The target is a DUF4160 domain-containing protein from a Planctomycetaceae bacterium: MTVRKEYRVNGTDNYVIDAVPQADGTYVVYPRLHPPDKHGRGGAHHHLMAGGHICVSAGREPRSAEQAVKIGRCWAEGWSEYNRTGRFPGS

The starting binder is a nanobody (VHH): QVQLVESGGGLVQSGDSLRLSCTASGRISSLSSLGWYRQAPGKRRELVADIYSGGFTDYADSVKGRFTISRDNTKDTVYLQMNSLKPEDTAVYYCNAFDLGRDRDYWGKGTQVTVSS

Here is the predicted structure of the unmutated complex.
């Protein structure tokens, strides 16, 4: 089942993030609502792909809702920092 | 590559407190989250506590109100303060770091916590 989480980061940045199960037992994580990209940098810099999902490495796809939700929360906090500083944490 | 080293585990009695430390070989301020997991014999590894880059914390229901996760970025160290310990808290405790940007989990080797009744 899709798990939806809503976050407010730094008191200003609102997120709605879906963890969507796939037929193969993995999850894809979609930030359905997020602040706009203030810098216009590509997915290599902020991990949001053109298809609207969070980028993960092949073979490291989350296989539980818990892991997918963790990825979404980490991404939301990273996106807010990226907008503030121009750099996603760990990049 | 981040290396994590836990310390502070040991044998204590029910009701005691213990503070675990985990020191990283790199800057923890650049990591997406830091946390503690535990694994008791015959059980799956379970989340105990996470702290995220923005300061949000998440705890397992079984430890809420008793355990506190914190970090000191100047020492590249994450802590788990464990109060009111119970025999059910007996486990190997693992430090975890997650770097979403590199899509990498890092794990320490673990430190044993044993709580006798």

The site centers on a target helix carrying Lys70, Cys74 and Glu77, flanked by loops around Arg60 and Phe88. The nanobody reaches it with all three binding loops (CDR1 to CDR3), while its Tyr37, Asp50 and Asn96 form polar contacts with target Lys70. Numbering is sequential along each chain, rather than by an antibody scheme.

All structures and outcomes here come from computational prediction, not measurement. Each mutant is built on, and compared with, the best design so far, called the incumbent.

## Mutant 1

Ser32Ala in CDR1 accompanies Phe98Leu and Arg102Ser in CDR3. Ser32 touches target Cys74, Phe98 lies against Lys70, Ile71 and Cys74, and Arg102 has no stable partner. Predicted binding is reduced. The mutant cannot be placed reliably on the target, so the cause remains open.

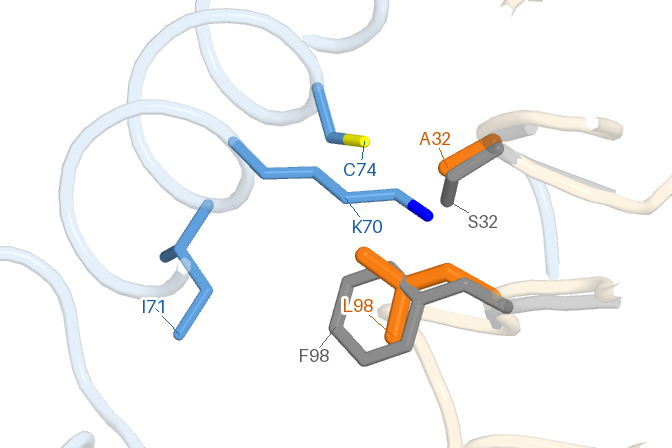
Phe98Leu and Ser32Ala beside target Lys70, Ile71 and Cys74, with old side chains gray, new ones orange and target residues blue. The close-ups each come from a single predicted structure, whose polar contacts are dashed; the text follows the consensus of the predictions, so the two can differ.

## Mutant 2

Ser30Gln, Tyr52Asp, Asp103Tyr and Arg104Ala span all three loops. Ser30 shares a backbone hydrogen bond with target Gly90, and Tyr52 covers Arg73, Cys74 and Glu77. Asp103 engages the target's Val56, Ser57 and Arg60, with Arg104 near the like-charged Arg60. The mutant is expected to be a much weaker binder. No credible pose emerges; disturbing several contacts together may be too costly.

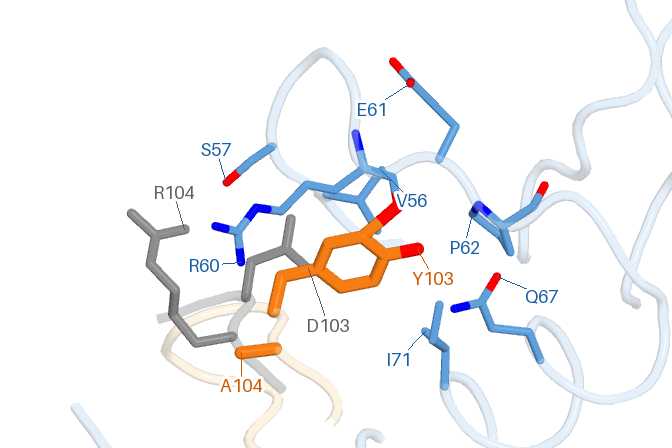
Asp103Tyr and Arg104Ala near target Val56, Ser57 and Arg60.

## Mutant 3

Gly101Phe adds a ring in CDR3, where glycine only grazes target His47. Predicted binding is greatly improved, and this becomes the incumbent. The ring nestles among target His47, Trp75, Gly78, Phe88 and Pro89, probably burying nonpolar surface that glycine leaves uncovered. The binder's Arg104 also escapes its close approach to target Arg60.

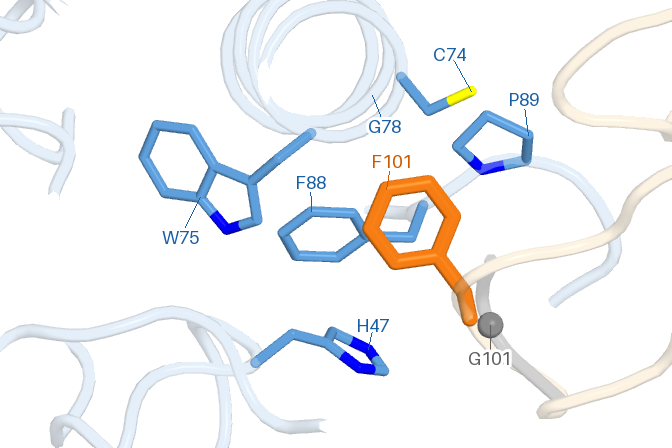
Gly101Phe among target His47, Trp75, Phe88 and Pro89.

## Mutant 4

Ser33Phe, Gly55Ser, Asp99Gly and Arg102Lys come together. Ser33 brushes target Lys70 and Cys74, Gly55 brushes Glu77, and Asp99 brushes Pro89, while Arg102 now hydrogen-bonds to the target's Gly90 backbone. This combination is predicted to bind far more weakly. Without a dependable pose, no single mutation can be blamed.

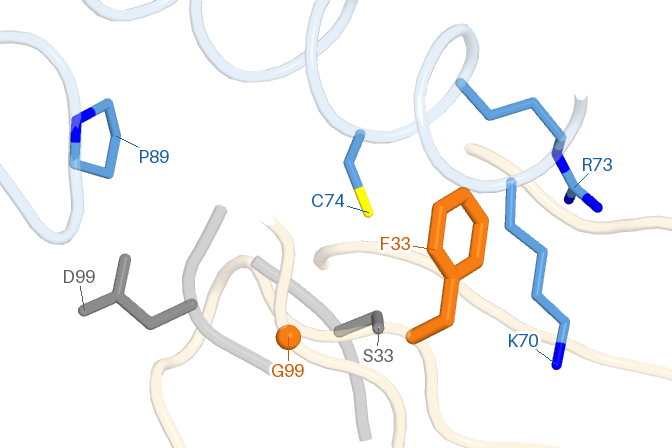
Ser33Phe and Asp99Gly near target Lys70, Cys74 and Pro89.

## Mutant 5

Tyr52Phe removes a hydroxyl from the CDR2 ring resting on target Lys70, Arg73, Cys74 and Glu77. The mutant is predicted to bind more tightly and takes over as incumbent. The ring keeps every partner but Glu77, which gains a hydrogen bond from the binder's Ser53. This surface seems to need the ring but not its polar tip.

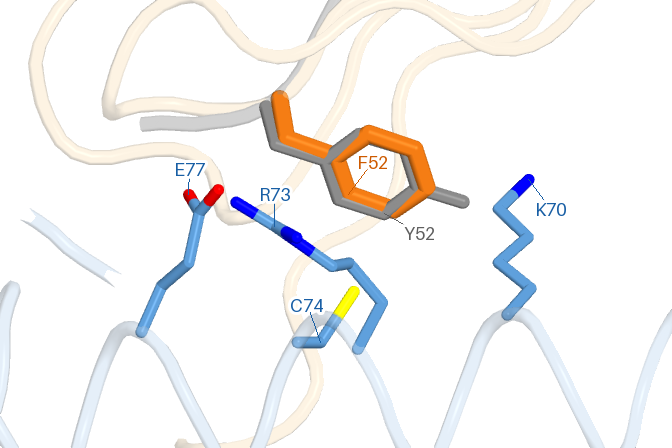
Tyr52Phe against target Lys70, Arg73, Cys74 and Glu77.

## Mutant 6

Asp105Asn neutralizes a CDR3 residue in marginal contact with target Arg60. Predicted binding is sharply reduced. Asn105 hydrogen-bonds to target Gln67, but Phe101 loses touch with Cys74, Trp75 and Gly78, and the binder's Arg104 again approaches target Arg60. In this pose, the acid may help hold CDR3 in place.

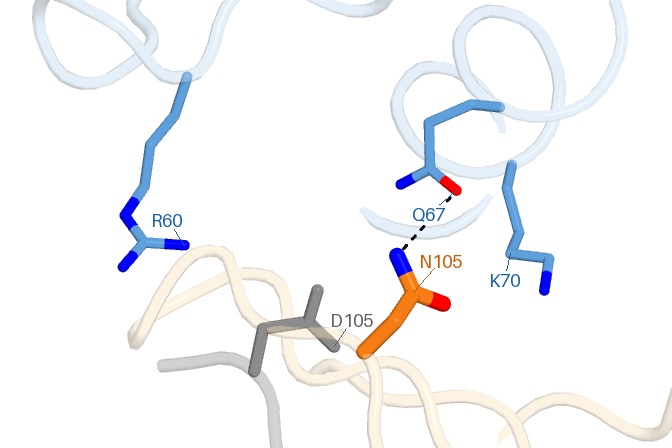
Asp105Asn near target Arg60, Gln67 and Lys70.

## Mutant 7

Gly54Ala in CDR2 joins Asp103Asn and Asp105Asn. Gly54 hydrogen-bonds through its backbone to target Glu77; Asp103 bonds to Ser57 and forms a salt bridge with Arg60, which Asp105 skims. A much weaker binder is expected. The pose shifts: Asn103 bonds to the target's Arg60 backbone, Ala54 and Asn105 lack steady partners, and Tyr37 and Asn96 release target Lys70. Asp105Asn, already costly alone, is a plausible contributor.

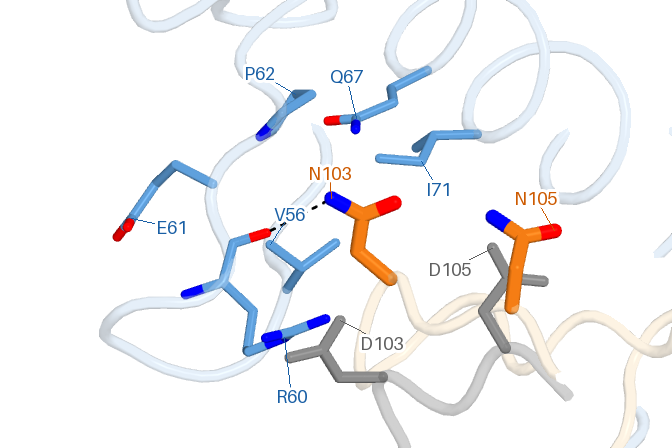
Asp103Asn and Asp105Asn near target Arg60, Gln67 and Ile71, with the old binder overlaid on the new pose.

## Mutant 8

Gly54Ala and Asp103Asn return, now with Phe56Gly in CDR2 and Asp99Leu in CDR3. Gly54 and Asp103 start with the contacts just described, Phe56 leans on target Arg73, and Asp99 has no regular partner. Predicted binding is improved, and all four carry forward.

The nanobody repositions. The backbones of Ala54 and Gly56 bond to target Glu77, Ala54 also touches Glu81, and Asn103 bonds to the Arg60 backbone while touching Ile71. Leu99 finds no partner, and Tyr37 and Asp50 let go of target Lys70. A closer CDR2 fit around that glutamate may outweigh these losses, though no mutation is tested alone.

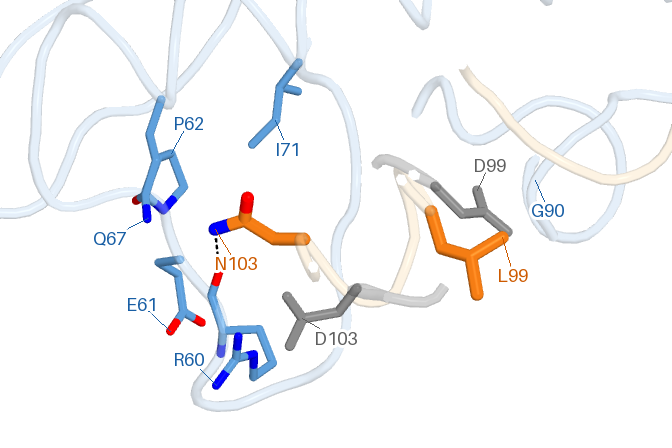
Asp103Asn and Asp99Leu near target Arg60, Ile71 and Gly90, with the old binder overlaid on the new pose.

## Mutant 9

The mutations are Ser32Gly, Ala54Glu, Leu99Asp and Asn103Tyr. Ser32 touches target Cys74, Ala54 meets Glu77 and Glu81, Asn103 holds Arg60, and Leu99 is unengaged. Predicted binding drops steeply, and the placement is uncertain. An acid beside two target glutamates could be repelled, but that is only one possible cause.

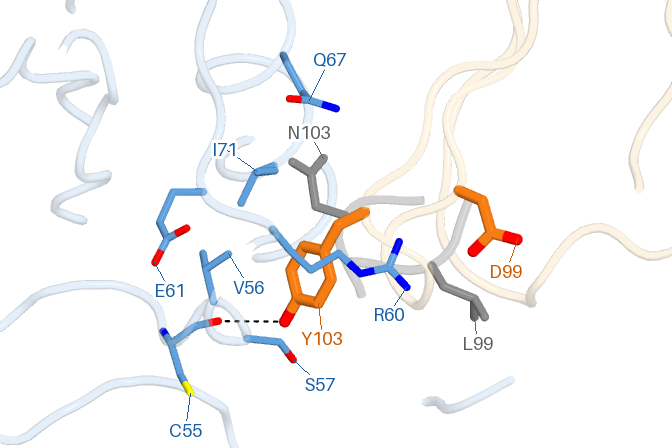
Asn103Tyr and Leu99Asp near target Ser57, Arg60 and Ile71.

## Mutant 10

Ala54Ile, Phe98Tyr and Leu100Ile alter three packing residues. Ala54 adjoins target Glu77 and Glu81, Phe98 covers Lys70, Ile71 and Cys74, and CDR3's Leu100 sits among Ile71, Cys74, Trp75 and Phe88. The mutant is expected to bind far more weakly. No trustworthy pose is found, though added bulk or altered branching might spoil the fit.

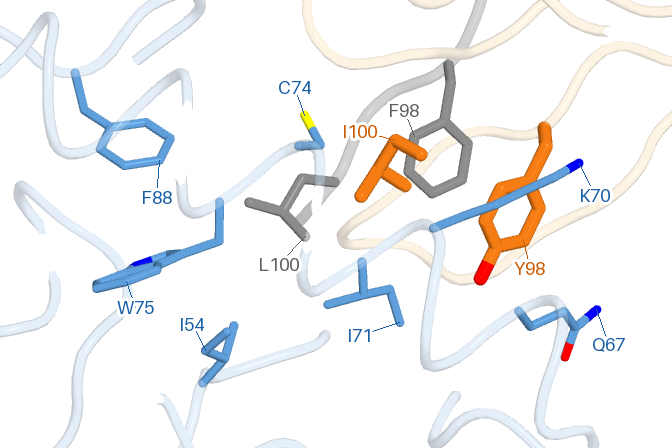
Leu100Ile and Phe98Tyr near target Lys70, Ile71, Trp75 and Phe88.

## Mutant 11

Ser33Arg, Ser53Glu and Arg102His change one residue per loop. Ser33 skims target Lys70 and Cys74, Ser53 bonds to the Gly78 backbone and touches Pro89, and Arg102 bonds through its backbone to Arg60. Predicted binding is essentially unchanged, so the incumbent stays. His102 keeps the backbone bond. Arg33 nears target Lys70 and Glu53 meets Glu77 and Glu81, like-charge pairings perhaps offset by new contacts from the binder's Leu31 and Asp58.

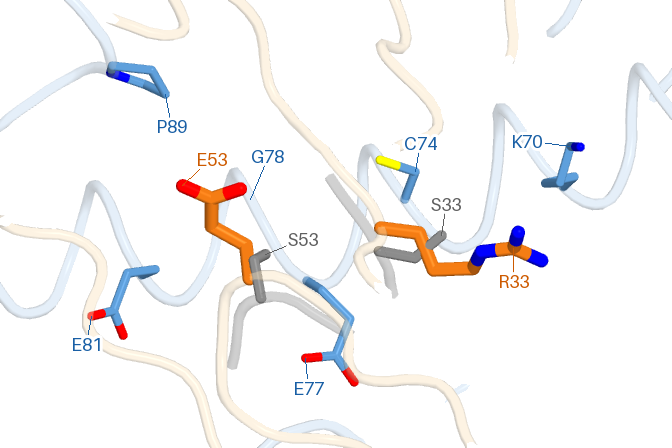
Ser53Glu and Ser33Arg near target Lys70, Glu77 and Glu81.

## Mutant 12

Phe101Leu replaces a ring that, since the pose shifted, rests on target His47 while its backbone bonds to Ser57. The result is expected to be a far weaker binder. Leucine keeps those contacts, so they do not explain the loss. A flat aromatic face may simply suit this spot better than a branched chain.

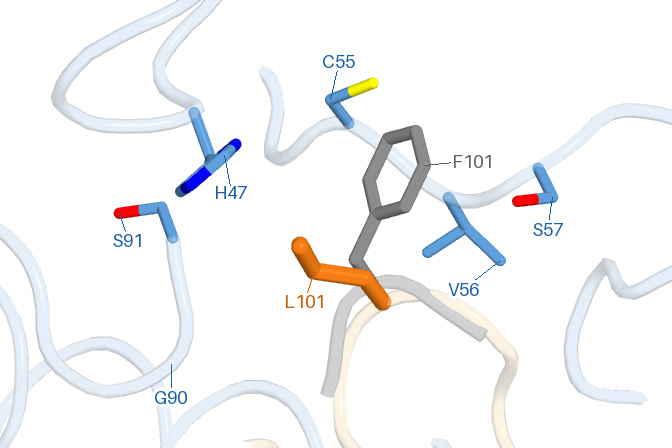
Phe101Leu beside target His47 and Ser57.

## Mutant 13

Ser32Val enlarges the CDR1 residue touching target Cys74. Predicted binding is strongly reduced. Valine reaches target Pro89 as well, but Ser53 loses its bond to Gly78, and Ala54 loses its bond to Glu77 and its contact with Glu81. The extra bulk probably nudges CDR2 off the helix.

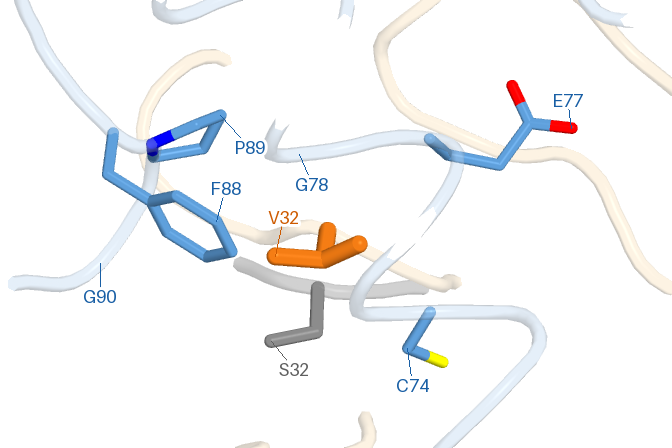
Ser32Val near target Cys74, Glu77 and Pro89.

## Mutant 14

Ser33Ala removes a CDR1 hydroxyl at the fringe of target Lys70 and Cys74. The mutant is predicted to bind about as well as the incumbent, which is retained. Alanine makes the same glancing contacts, suggesting the hydroxyl contributes little.

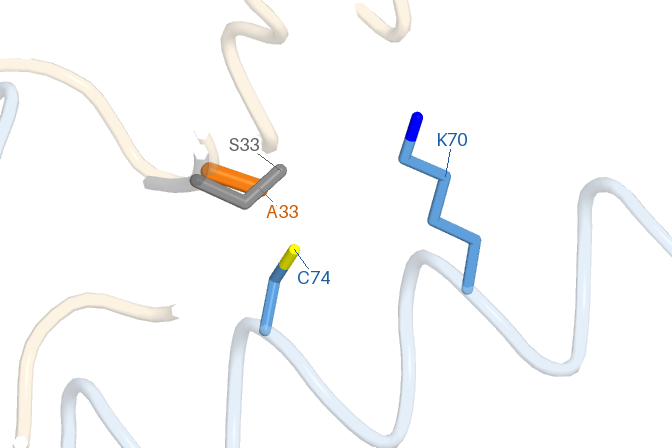
Ser33Ala beside target Lys70 and Cys74.

## Mutant 15

Asp105Asn is tried in the shifted pose, where Asp105 forms a salt bridge with target Lys70. Predicted binding holds about level, and the incumbent stands. Asn105 has no lasting partner, but the binder's Asp50 takes over the salt bridge. That handover may explain why a mutation that was costly in mutant 6 is tolerated here.

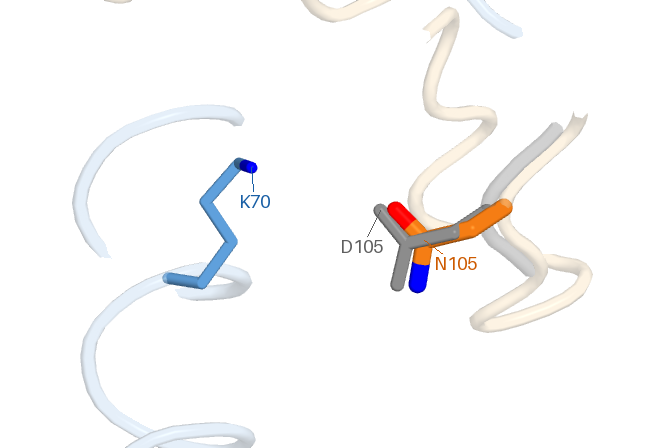
Asp105Asn near target Lys70.

## Mutant 16

Leu31Ile in CDR1 accompanies Phe98Leu and Arg102Lys. Leu31 grazes target Pro89, Phe98 covers Lys70, Ile71 and Cys74, and Arg102's backbone bonds to Arg60. This mutant is expected to be a stronger binder and becomes the incumbent.

Ile31 has no steady partner, Lys102 preserves the backbone bond, and Leu98 touches only target Lys70. Tyr37 and Asp50 both regain that lysine, while Asp105 moves to target Gln67. The smaller leucine may make room for this network, but the credit cannot be separated, and Phe98Leu was also part of the unsuccessful mutant 1.

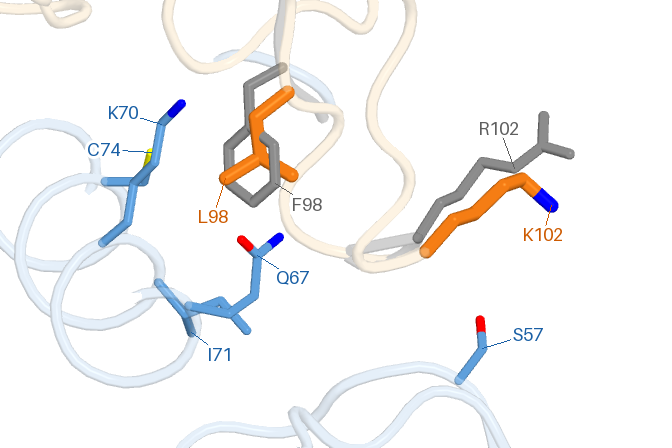
Phe98Leu and Arg102Lys near target Ser57, Lys70, Ile71 and Cys74.

## Mutant 17

Phe52Tyr, Leu98Ile and Leu100Tyr all face the target helix. Phe52 covers target Arg73, Cys74 and Glu77, Leu98 touches Lys70, and Leu100 contacts Ile71, Cys74, Trp75 and Phe88. Much weaker binding is predicted. Tyr52 keeps the same partners, but Ile98 scarcely reaches target Lys70, and Tyr100 trades Trp75 and Phe88 for Lys70. Tyrosine may fit poorly in leucine's niche, although the other mutations could share the blame.

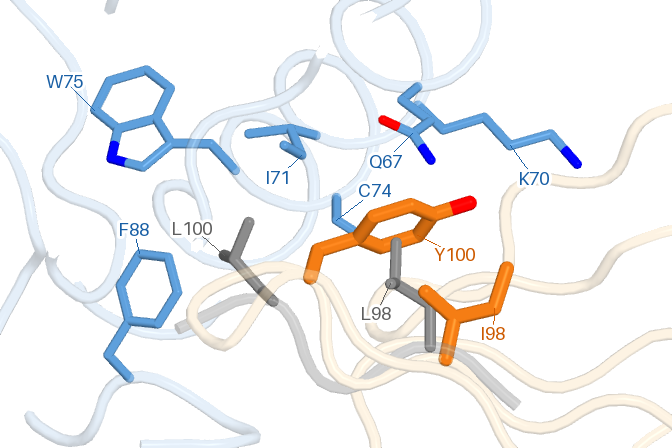
Leu100Tyr and Leu98Ile near target Lys70, Ile71, Trp75 and Phe88.

## Mutant 18

Leu98Ser puts a small polar group where leucine lies against target Lys70. The mutant is predicted to bind much more weakly. Serine hydrogen-bonds to the lysine, but Asn103 and Asp105 both lose their bonds to target Gln67. One new hydrogen bond apparently cannot replace nonpolar packing that may also brace CDR3.

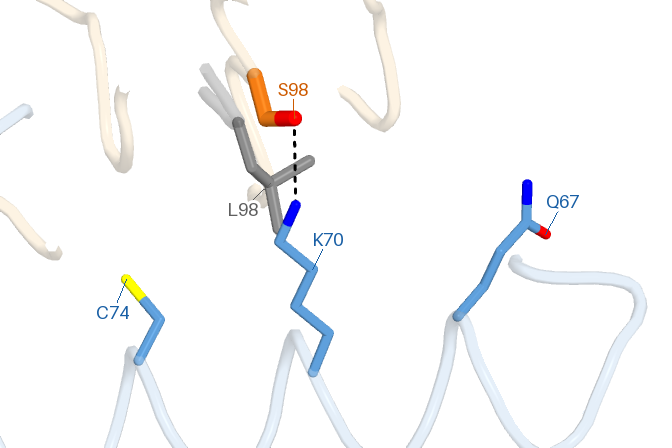
Leu98Ser near target Gln67, Lys70 and Cys74.

## Mutant 19

Phe101Tyr adds a hydroxyl to the ring now touching target His47, Phe88, Gly90 and Ser91. Predicted binding shows no real change, leaving the incumbent in place. Tyrosine keeps target His47 and the backbone bonds to Ser57, but otherwise turns toward Cys55 and Val56. Taken with the leucine result, this suggests that the aromatic ring is what matters.

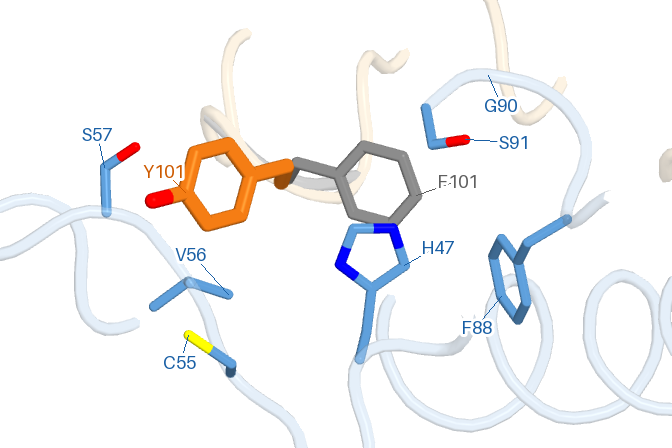
Phe101Tyr among target His47, Cys55, Val56, Ser57 and Phe88.

## What the predictions favor

The best design is mutant 16: QVQLVESGGGLVQSGDSLRLSCTASGRISSISSLGWYRQAPGKRRELVADIFSAGGTDYADSVKGRFTISRDNTKDTVYLQMNSLKPEDTAVYYCNALLLFKNRDYWGKGTQVTVSS

It carries Leu31Ile, Tyr52Phe, Gly54Ala, Phe56Gly, Phe98Leu, Asp99Leu, Gly101Phe, Arg102Lys and Asp103Asn. Its interface is modelled with confidence, and it is predicted to bind far more tightly than the starting nanobody.

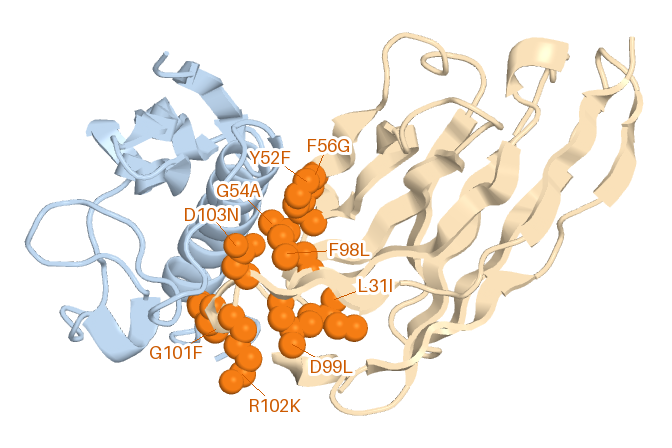
The final complex, with the target pale blue, the binder pale orange and side chains that differ from the start as orange spheres.

The predictions favor an aromatic residue at binder position 101 beside target His47, and phenylalanine at 52 over Arg73 and Cys74. Leucine suits position 100, against target Ile71, Cys74, Trp75 and Phe88, though its replacements were tried only in combinations. Position 98 appears to need nonpolar bulk against target Lys70.

Around this core, the favored design meets target Lys70 with Tyr37, Asp50 and Asn96, and Gln67 with Asn103 and Asp105. Small residues at binder positions 54 to 56 offer their backbone to target Glu77, while the backbone of 101 to 103 bonds to target Ser57 and Arg60.

The predictions argue against valine at binder position 32, serine at 98 and leucine at 101. Removing the charge at 105 is risky, since its effect depends on the rest of the design.